Q: What is the target, and where does the binder sit?

A: It is TRIM71 from Mytilus, possibly a single domain of it. A helical minibinder lies against a patch of strands and loops that offers both nonpolar and positively charged side chains. The structures and their effects on binding are all computational predictions, not experimental measurements.

Q: These are the sequences.

Target: MMNKKGDKEFVYKHDQHSPTLITVPKRITSTNNGNIHVVDQISEDFSGKVVVLGHDGHLIYKYSGLSATNNTSPFKPRHIVTTPSDNVVVIDRDIPILHILNNNGHFVSYFNTEEIGIQFPYSLAFNTTGHLYIGCTKGAGHKSTEAKLYETNIAGF

Starting binder: HNSKKKKDKDIEFSEKIEDEFIKQLKEHVDKMGDLIVLILIRQLLIQMKSSKNKKKFKKQIKALQKIAKKVIKRYNKKNPDKKVKMKDVDVN

Predicted complex (target, then binder):
Amino acid sequence: MMNKKGDKEFVYKHDQHSPTLITVPKRITSTNNGNIHVVDQISEDFSGKVVVLGHDGHLIYKYSGLSATNNTSPFKPRHIVTTPSDNVVVIDRDIPILHILNNNGHFVSYFNTEEIGIQFPYSLAFNTTGHLYIGCTKGAGHKSTEAKLYETNIAGF
Amino acid sequence: HNSKKKKDKDIEFSEKIEDEFIKQLKEHVDKMGDLIVLILIRQLLIQMKSSKNKKKFKKQIKALQKIAKKVIKRYNKKNPDKKVKMKDVDVN
């Protein structure tokens, strides 16, 4: 629990005694509403959450994945970027789905990257023209030792 | 390098991931609240120092400590009645 006065000392002092907001931060992105979205790994099997913090560090939301796609497999967020529309896109490590979240971390939609031939998306970037690039690892769906970069024509992020 | 290839590959890969996060942190440090930066650094320092291979994260630990010192100084200038000490972030 955080607020702007005495509780900042409380956060440092009591972080070990209450549920930790962040376990192992791996990647971050910011949205124009001032929120910070953190890919947080909570276990050695890469299970994790997207932790959304306000600009002052207070918890806004924790996104734990989709029950429909992560019901039998834990959500394993790997990569996150902010979209031109001020949403965020999250890659799952094992499931070939992009999760689109709004700037408060709530689920908006998903995209199955297998529809464009990508089984193991690894990284994301938006170029200056707003196109999403998806990097994938070698051996992932391409049966190749080479990492590959896909330019997508996905609009409306 | 020394006697075990597999060990050296795992360490090098892990160091690269943490270097990329530190780069992201530097890029976002002015867009994030100072306390968020310090919370993230604190959790990373705890992780790296509790690793049995903490010696191999020496460069990353030093970089995080440098960022934390800068952010603490900036934060304390703005908040003279509620100062943060380096030991609040680098808890050992």
């Amino acid at each position: 629990m955080m607020n702007k006065k005495g509780d900042k000392e409380f956060v440092y002092k009591h972080d070990q005694h209450s549920p930790t907001l962040i376990t192992v931060p791996k990647r971050i992105t910011s949205t124009n509403n001032g929120n910070i979205h953190v890919v947080d790994q909570i276990s050695e099997d890469f299970s994790g959450k997207v932790v959304v913090l306000g600009h002052d560090g207070h918890l806004i939301y924790k996104y734990s994945g989709l029950s429909a796609t992560n019901n039998t497999s834990p959500f394993k967020p790997r990569h996150i970027v902010t979209t031109p529309s001020d949403n965020v896109v999250v890659i799952d490590r094992d499931i070939p789905i992009l999760h689109i979240l709004n700037n408060n971390g709530h689920f908006v939609s998903y995209f199955n990257t297998e529809e464009i031939g990508i089984q193991f998306p690894y990284s994301l970037a938006f170029n200056t023209t707003g196109h999403l690039y998806i990097g994938c690892t070698k051996g992932a769906g391409h049966k190749s030792t080479e990492a590959k970069l896909y330019e997508t024509n996905i609009a409306g992020f | 390098h020394n006697s075990k290839k597999k060990k050296d590959k795992d360490i090098e890969f892990s160091e690269k991931i943490e270097d990329e996060f530190i780069k992201q942190l530097k890029e976002h440090v002015d867009k994030m609240g100072d306390l968020i930066v310090l919370i993230l650094i604190r959790q990373l320092l705890i992780q790296m120092k509790s690793s049995k291979n903490k010696k191999k994260f020496k460069k990353q630990i030093k970089a995080l400590q440098k960022i934390a010192k800068k952010v603490i100084k900036r934060y304390n200038k703005k908040n003279p009645d509620k100062k943060v000490k380096m030991k609040d972030v680098d808890v050992n």

Taking the starting binder as the parent sequence, what does p.Gln24Lys do?

A: It is expected to reduce affinity sharply. Binder Gln24, in the first helix, rests against target Arg27 and Ile28 and hydrogen-bonds to the Ile28 backbone. With lysine, no reliable binding arrangement emerges, perhaps because its positive charge repels Arg27.

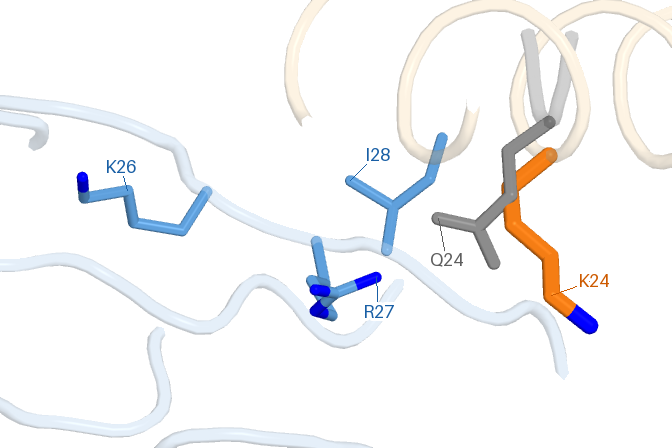
The p.Gln24Lys edit beside target Lys26, Arg27 and Ile28, with the old side chain gray, the new one orange and target residues blue. In every panel, a dashed line is a polar contact in that particular model; the description keeps to bonds found in a majority of the models.

Q: And p.His28Glu, a turn along that helix?

A: This mutant is expected to reduce affinity. Binder His28 leans on target Ile28, which glutamate only grazes. The binder shifts, and its Leu40 loses target Ile22, Pro25 and Val38, though its Phe13 reaches target Ser43. A carboxylate is probably a poorer partner for isoleucine than a ring.

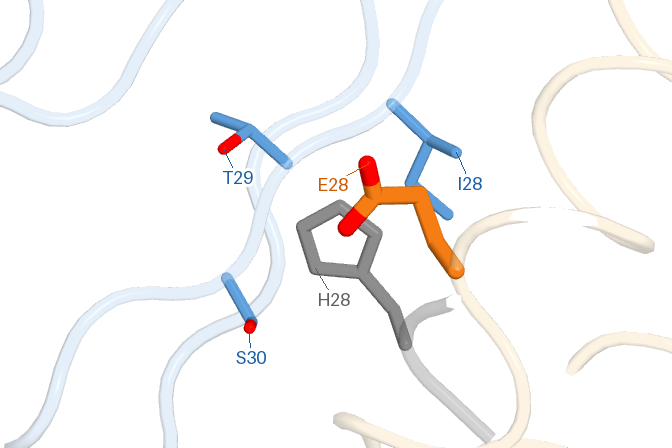
The p.His28Glu edit with target Ile28, Thr29 and Ser30.

Q: What about p.Glu20Asp?

A: It is expected to reduce affinity. Glu20, in the binder's first helix, forms a salt bridge with target Arg27. Aspartate hardly reaches the arginine, and the binder moves. In this setting, being one carbon shorter seems to matter.

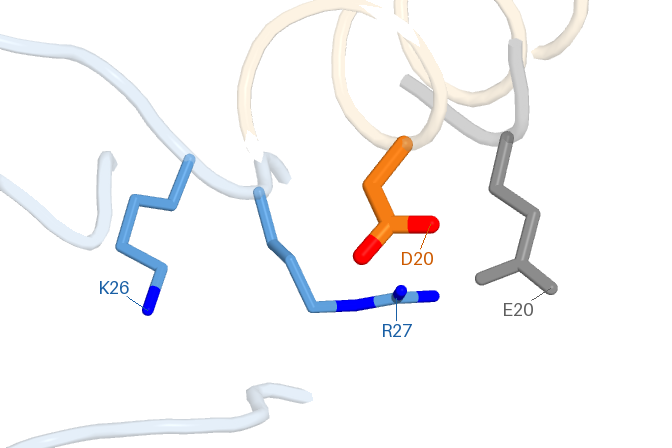
The p.Glu20Asp edit near target Lys26 and Arg27.

Q: How does p.Phe21Ser fare?

A: A large reduction in affinity is expected. From the first helix, binder Phe21 covers target Pro25, Lys26, Arg27 and Ile28. The serine mutant has no dependable placement, which suggests that a small polar group cannot replace the broad aromatic surface.

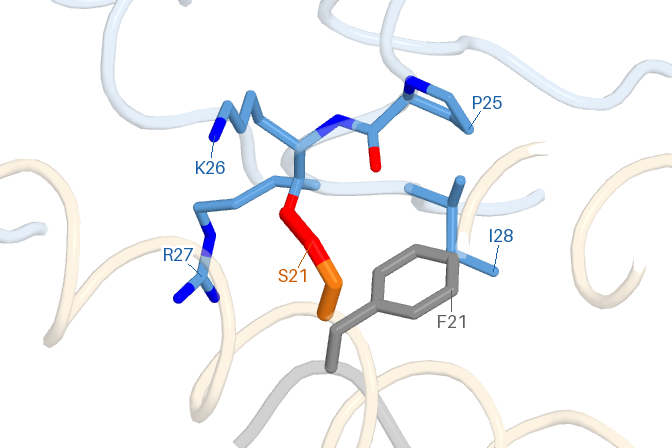
The p.Phe21Ser edit against target Pro25 through Ile28.

Q: What if p.Phe13Met, p.Gln24Asp and p.Leu44Glu come together?

A: Affinity is expected to stay about level, so the parent sequence stands. Binder Asp24 keeps the glutamine's contacts and adds a salt bridge to target Arg27. That arginine gains packing from binder Glu20 but loses it from Phe21. In a binder loop, Met13 gives up a faint touch on target Tyr122, while Glu44 in the second helix meets target Pro25 as leucine does. Gains and losses may cancel.

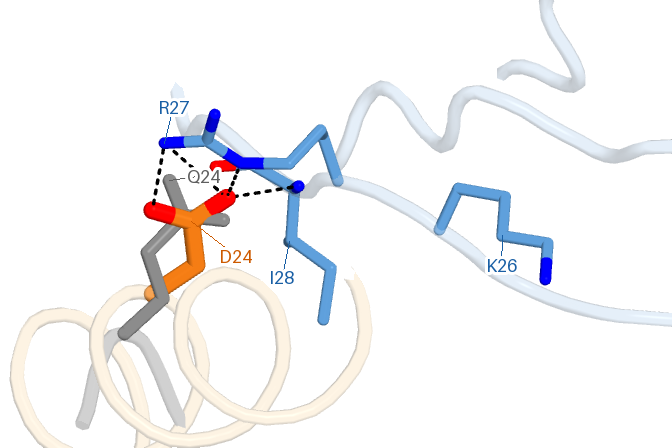
The p.Gln24Asp edit with target Lys26, Arg27 and Ile28.

Q: What follows from p.Glu18Gln?

A: The edit is expected to reduce affinity. Glu18, in the loop before the binder's first helix, makes a salt bridge with target Lys26. Glutamine holds no lasting contact, and the binder shifts. Since the two are similar in size, the missing charge is the likely cause.

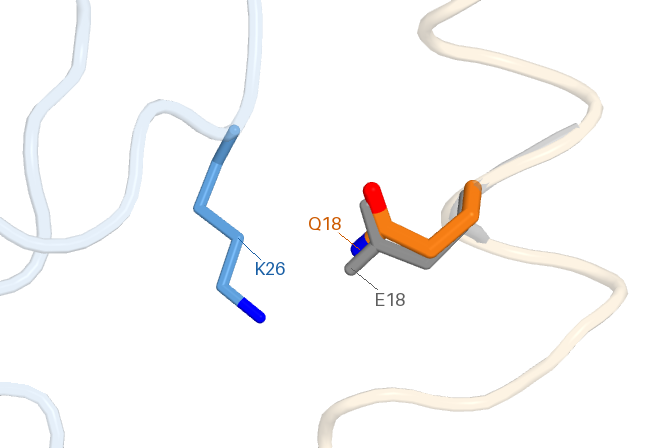
The p.Glu18Gln edit beside target Lys26.

Q: And p.Gly33Tyr?

A: It is expected to reduce affinity greatly. Binder Gly33, in the loop between the first two helices, shares a backbone hydrogen bond with target His55. Tyrosine leaves the complex without a credible arrangement. The loop may need glycine's flexibility, or lack room for a ring.

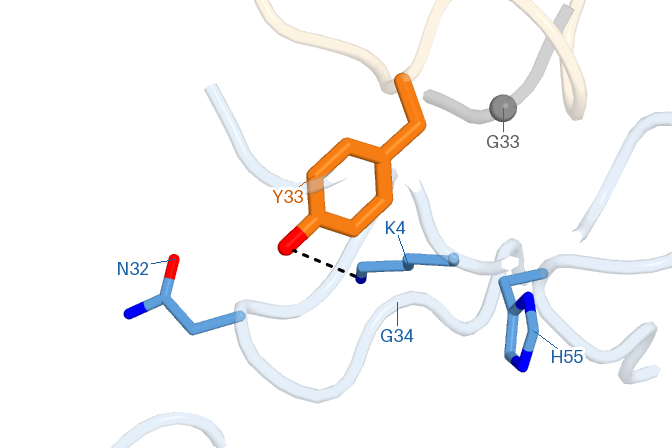
The p.Gly33Tyr edit among target Lys4, Asn32, Gly34 and His55.

Q: How about combining p.Phe21Leu, p.Leu25Tyr and p.Tyr75Phe?

A: This mutant is expected to reduce affinity steeply, and it cannot be placed with confidence. In the parent sequence, Phe21 spans target Pro25 through Ile28, neighboring Leu25 just brushes target Ile28, and Tyr75 in the third helix has no steady contact. Losing the Phe21 ring is a plausible cause, but the edits cannot be separated.

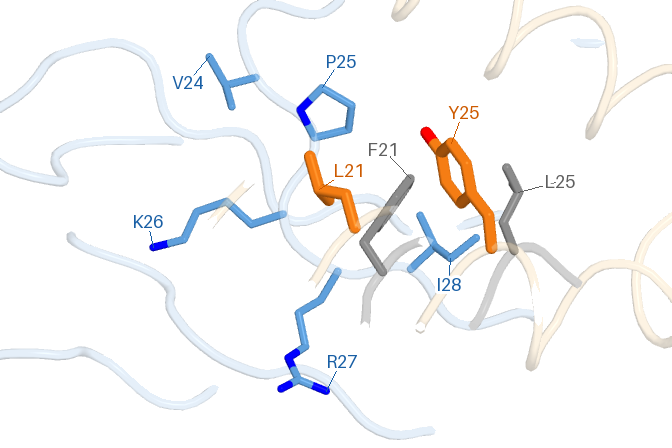
The p.Phe21Leu and p.Leu25Tyr edits over target Val24 through Ile28.

Q: What do p.Ser3His, p.Glu20Asp and p.Gln24Asp do together?

A: They are expected to enhance affinity, and this mutant becomes the parent sequence. Binder Asp24 adds a salt bridge to target Arg27 while retaining its packing and its bond to the Ile28 backbone. Asp20 lies against Arg27 in place of the glutamate's bridge, and loop position 3 has no stable contact before or after.

The binder shifts, gaining hydrogen bonds from its His28 to target Thr29 and the Ser30 backbone, and from its Gln47 to the target Thr23 backbone. Its Glu18 loses target Lys26, and its Leu40 loses target Ile22 and Pro25. Because p.Glu20Asp is unfavorable alone, context appears important, but no single edit can take the credit.

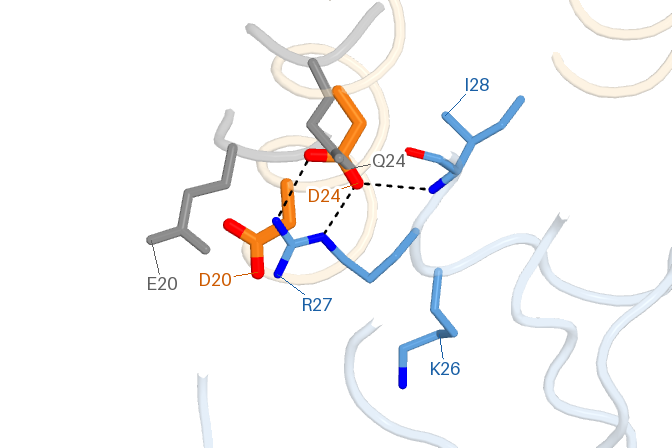
The p.Gln24Asp and p.Glu20Asp edits with target Lys26, Arg27 and Ile28.

Q: On that parent sequence, what of p.Met32Ser, p.Val84Ile and p.Lys85Arg?

A: Together they are expected to reduce affinity. Binder Met32 nestles against target Ile28 and Ile36, whereas serine keeps only the latter. In another binder loop, Ile84 preserves valine's contact with target Phe10, and Arg85 gains a salt bridge to target Asp7. Binder Leu25 picks up target Ile28, but binder His28 loses its bond to target Thr29. The lost methionine packing may outweigh the gains, though it is not isolated.

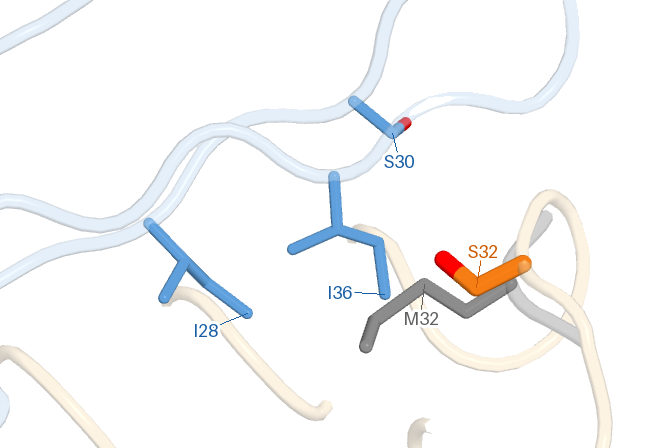
The p.Met32Ser edit near target Ile28, Ser30 and Ile36.

Q: And p.Asp20Tyr with p.Phe21Ala and p.Ile36Asn?

A: This mutant is expected to reduce affinity by a wide margin. The binder sits differently, with its Tyr20 losing target Arg27 and its Ala21 merely skimming that residue. Binder Ile36, in the second helix, contacts target Ile36, Leu53 and Gly57, but asparagine meets target Ile22 instead. Several anchoring contacts vanish at once, so the blame cannot be divided.

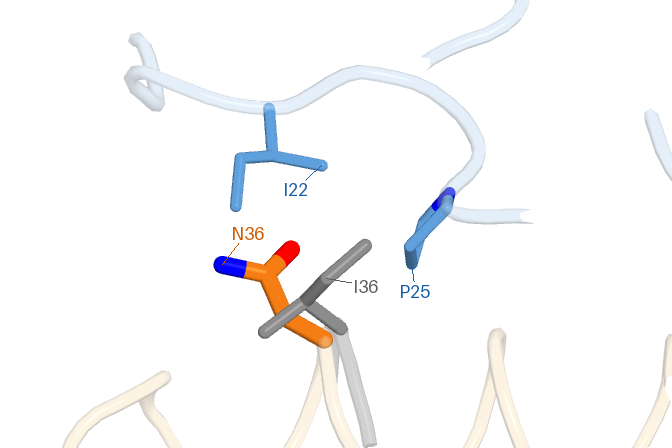
The p.Ile36Asn edit with target Ile22 and Pro25, the old binder overlaid on the new pose.

Q: What does p.Asp24Glu do?

A: It is expected to reduce affinity markedly. Glutamate keeps the salt bridge to target Arg27 and the bond to the Ile28 backbone, but no longer packs against either. As the binder shifts, its Asp20 loses Arg27 and its His28 loses target Thr29 and Ser30, although its Glu18, Gly33 and Leu40 regain earlier contacts. With an acid here, the extra carbon apparently spoils the fit.

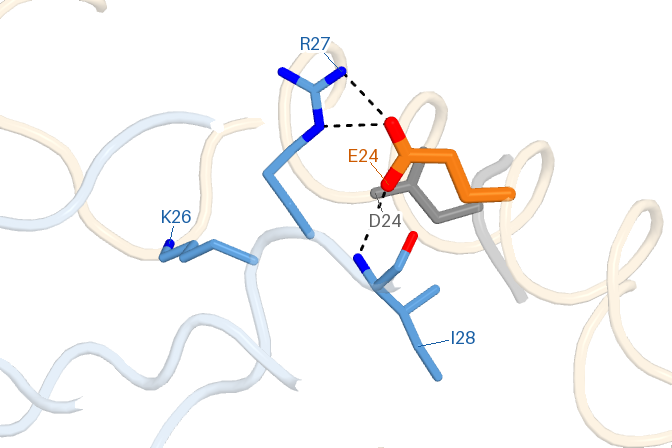
The p.Asp24Glu edit beside target Lys26, Arg27 and Ile28.

Q: What about p.Ile11Val, p.Leu25Glu and p.Leu35Phe?

A: The combination is expected to reduce affinity severely, with no trustworthy placement. In the parent sequence, loop residue Ile11 has no consistent contact, Leu25 grazes target Ile28, and Leu35 in the second helix rests on target Phe10. A charge near the isoleucine or crowding at Phe10 could be responsible, but the contacts do not settle it.

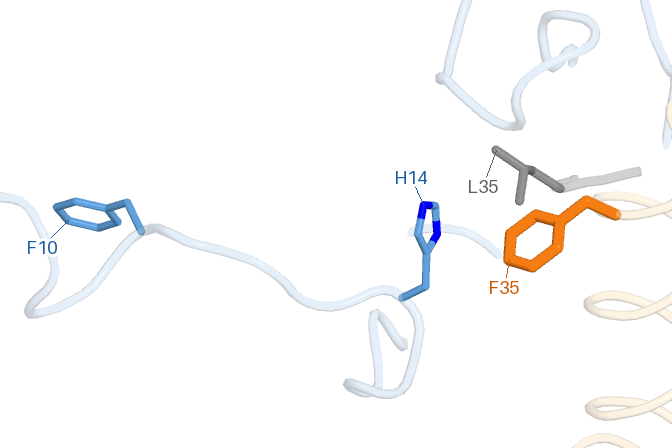
The p.Leu35Phe edit near target Phe10 and His14.

Q: How does p.Ile36Val fare?

A: It is expected to enhance affinity, and it is carried into the parent sequence. The binder's valine retains target Ile36, Leu53 and Gly57, and adds both packing and a backbone hydrogen bond with target His55. Binder Ile17 and Met32 gain target Pro25 and Ser30 respectively, while binder Gln47 loses its bond to target Thr23. A smaller branched side chain may let the helix settle closer.

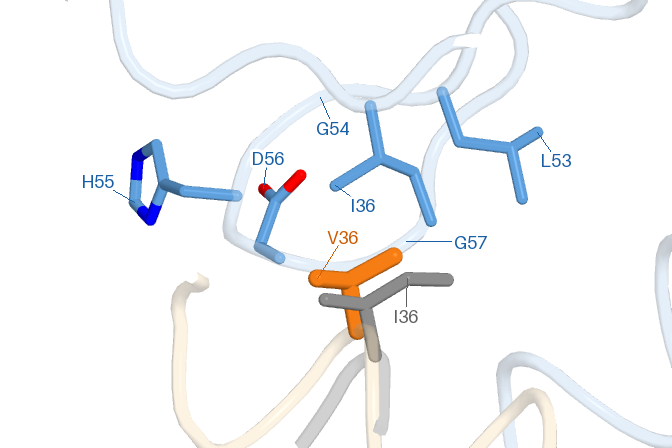
The p.Ile36Val edit with target Ile36 and Leu53 through Gly57.

Q: And p.Gln47His?

A: Affinity is expected to be essentially unchanged, and the parent sequence is kept. Gln47, in the binder's second helix, lightly touches target Thr20 and Ile22, whereas histidine lies against target Val24. The binder shifts, gaining contacts with target Ile28, Ser30 and His55 but losing others along Val24 to Lys26. The exchange seems roughly even.

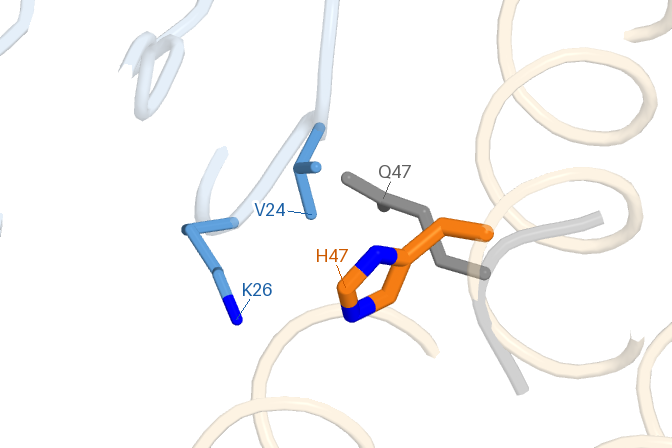
The p.Gln47His edit with target Val24 and Lys26, the old binder overlaid on the new pose.

Q: Which design comes out best?

A: The one carrying p.Ser3His, p.Glu20Asp, p.Gln24Asp and p.Ile36Val. Its interface is confidently modeled, and these edits are expected to enhance affinity greatly over the starting binder.

Final binder: HNHKKKKDKDIEFSEKIEDDFIKDLKEHVDKMGDLVVLILIRQLLIQMKSSKNKKKFKKQIKALQKIAKKVIKRYNKKNPDKKVKMKDVDVN

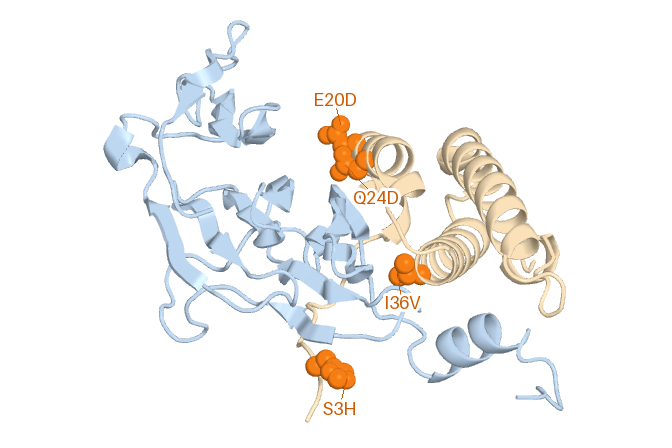
The whole final complex, with the target pale blue, the binder pale orange and side chains that differ from the start as orange spheres.

Q: What does this target want from a binder?

A: The predictions favor an aromatic ring at binder position 21, covering target Pro25 through Ile28, with acids around it. Binder Glu18 pairs with target Lys26, and binder Asp20 and Asp24 both bridge to target Arg27 in the final model, Asp24 also bonding to the Ile28 backbone. Asp20 is favored only in combination with other edits.

They also favor compact, nonpolar valine at binder position 36, against target Ile36, Leu53 and His55. Binder Met32 on target Ile28 and binder Leu35 on target Phe10 extend that packing, though neither is tested alone, and glycine suits binder position 33.

On the binder, the predictions argue against lysine or glutamate at 24, shrinking Phe21, neutralizing Glu18, an acid at 28 and bulk at 33. An extra salt bridge is no guarantee of higher predicted affinity when the surrounding packing is lost.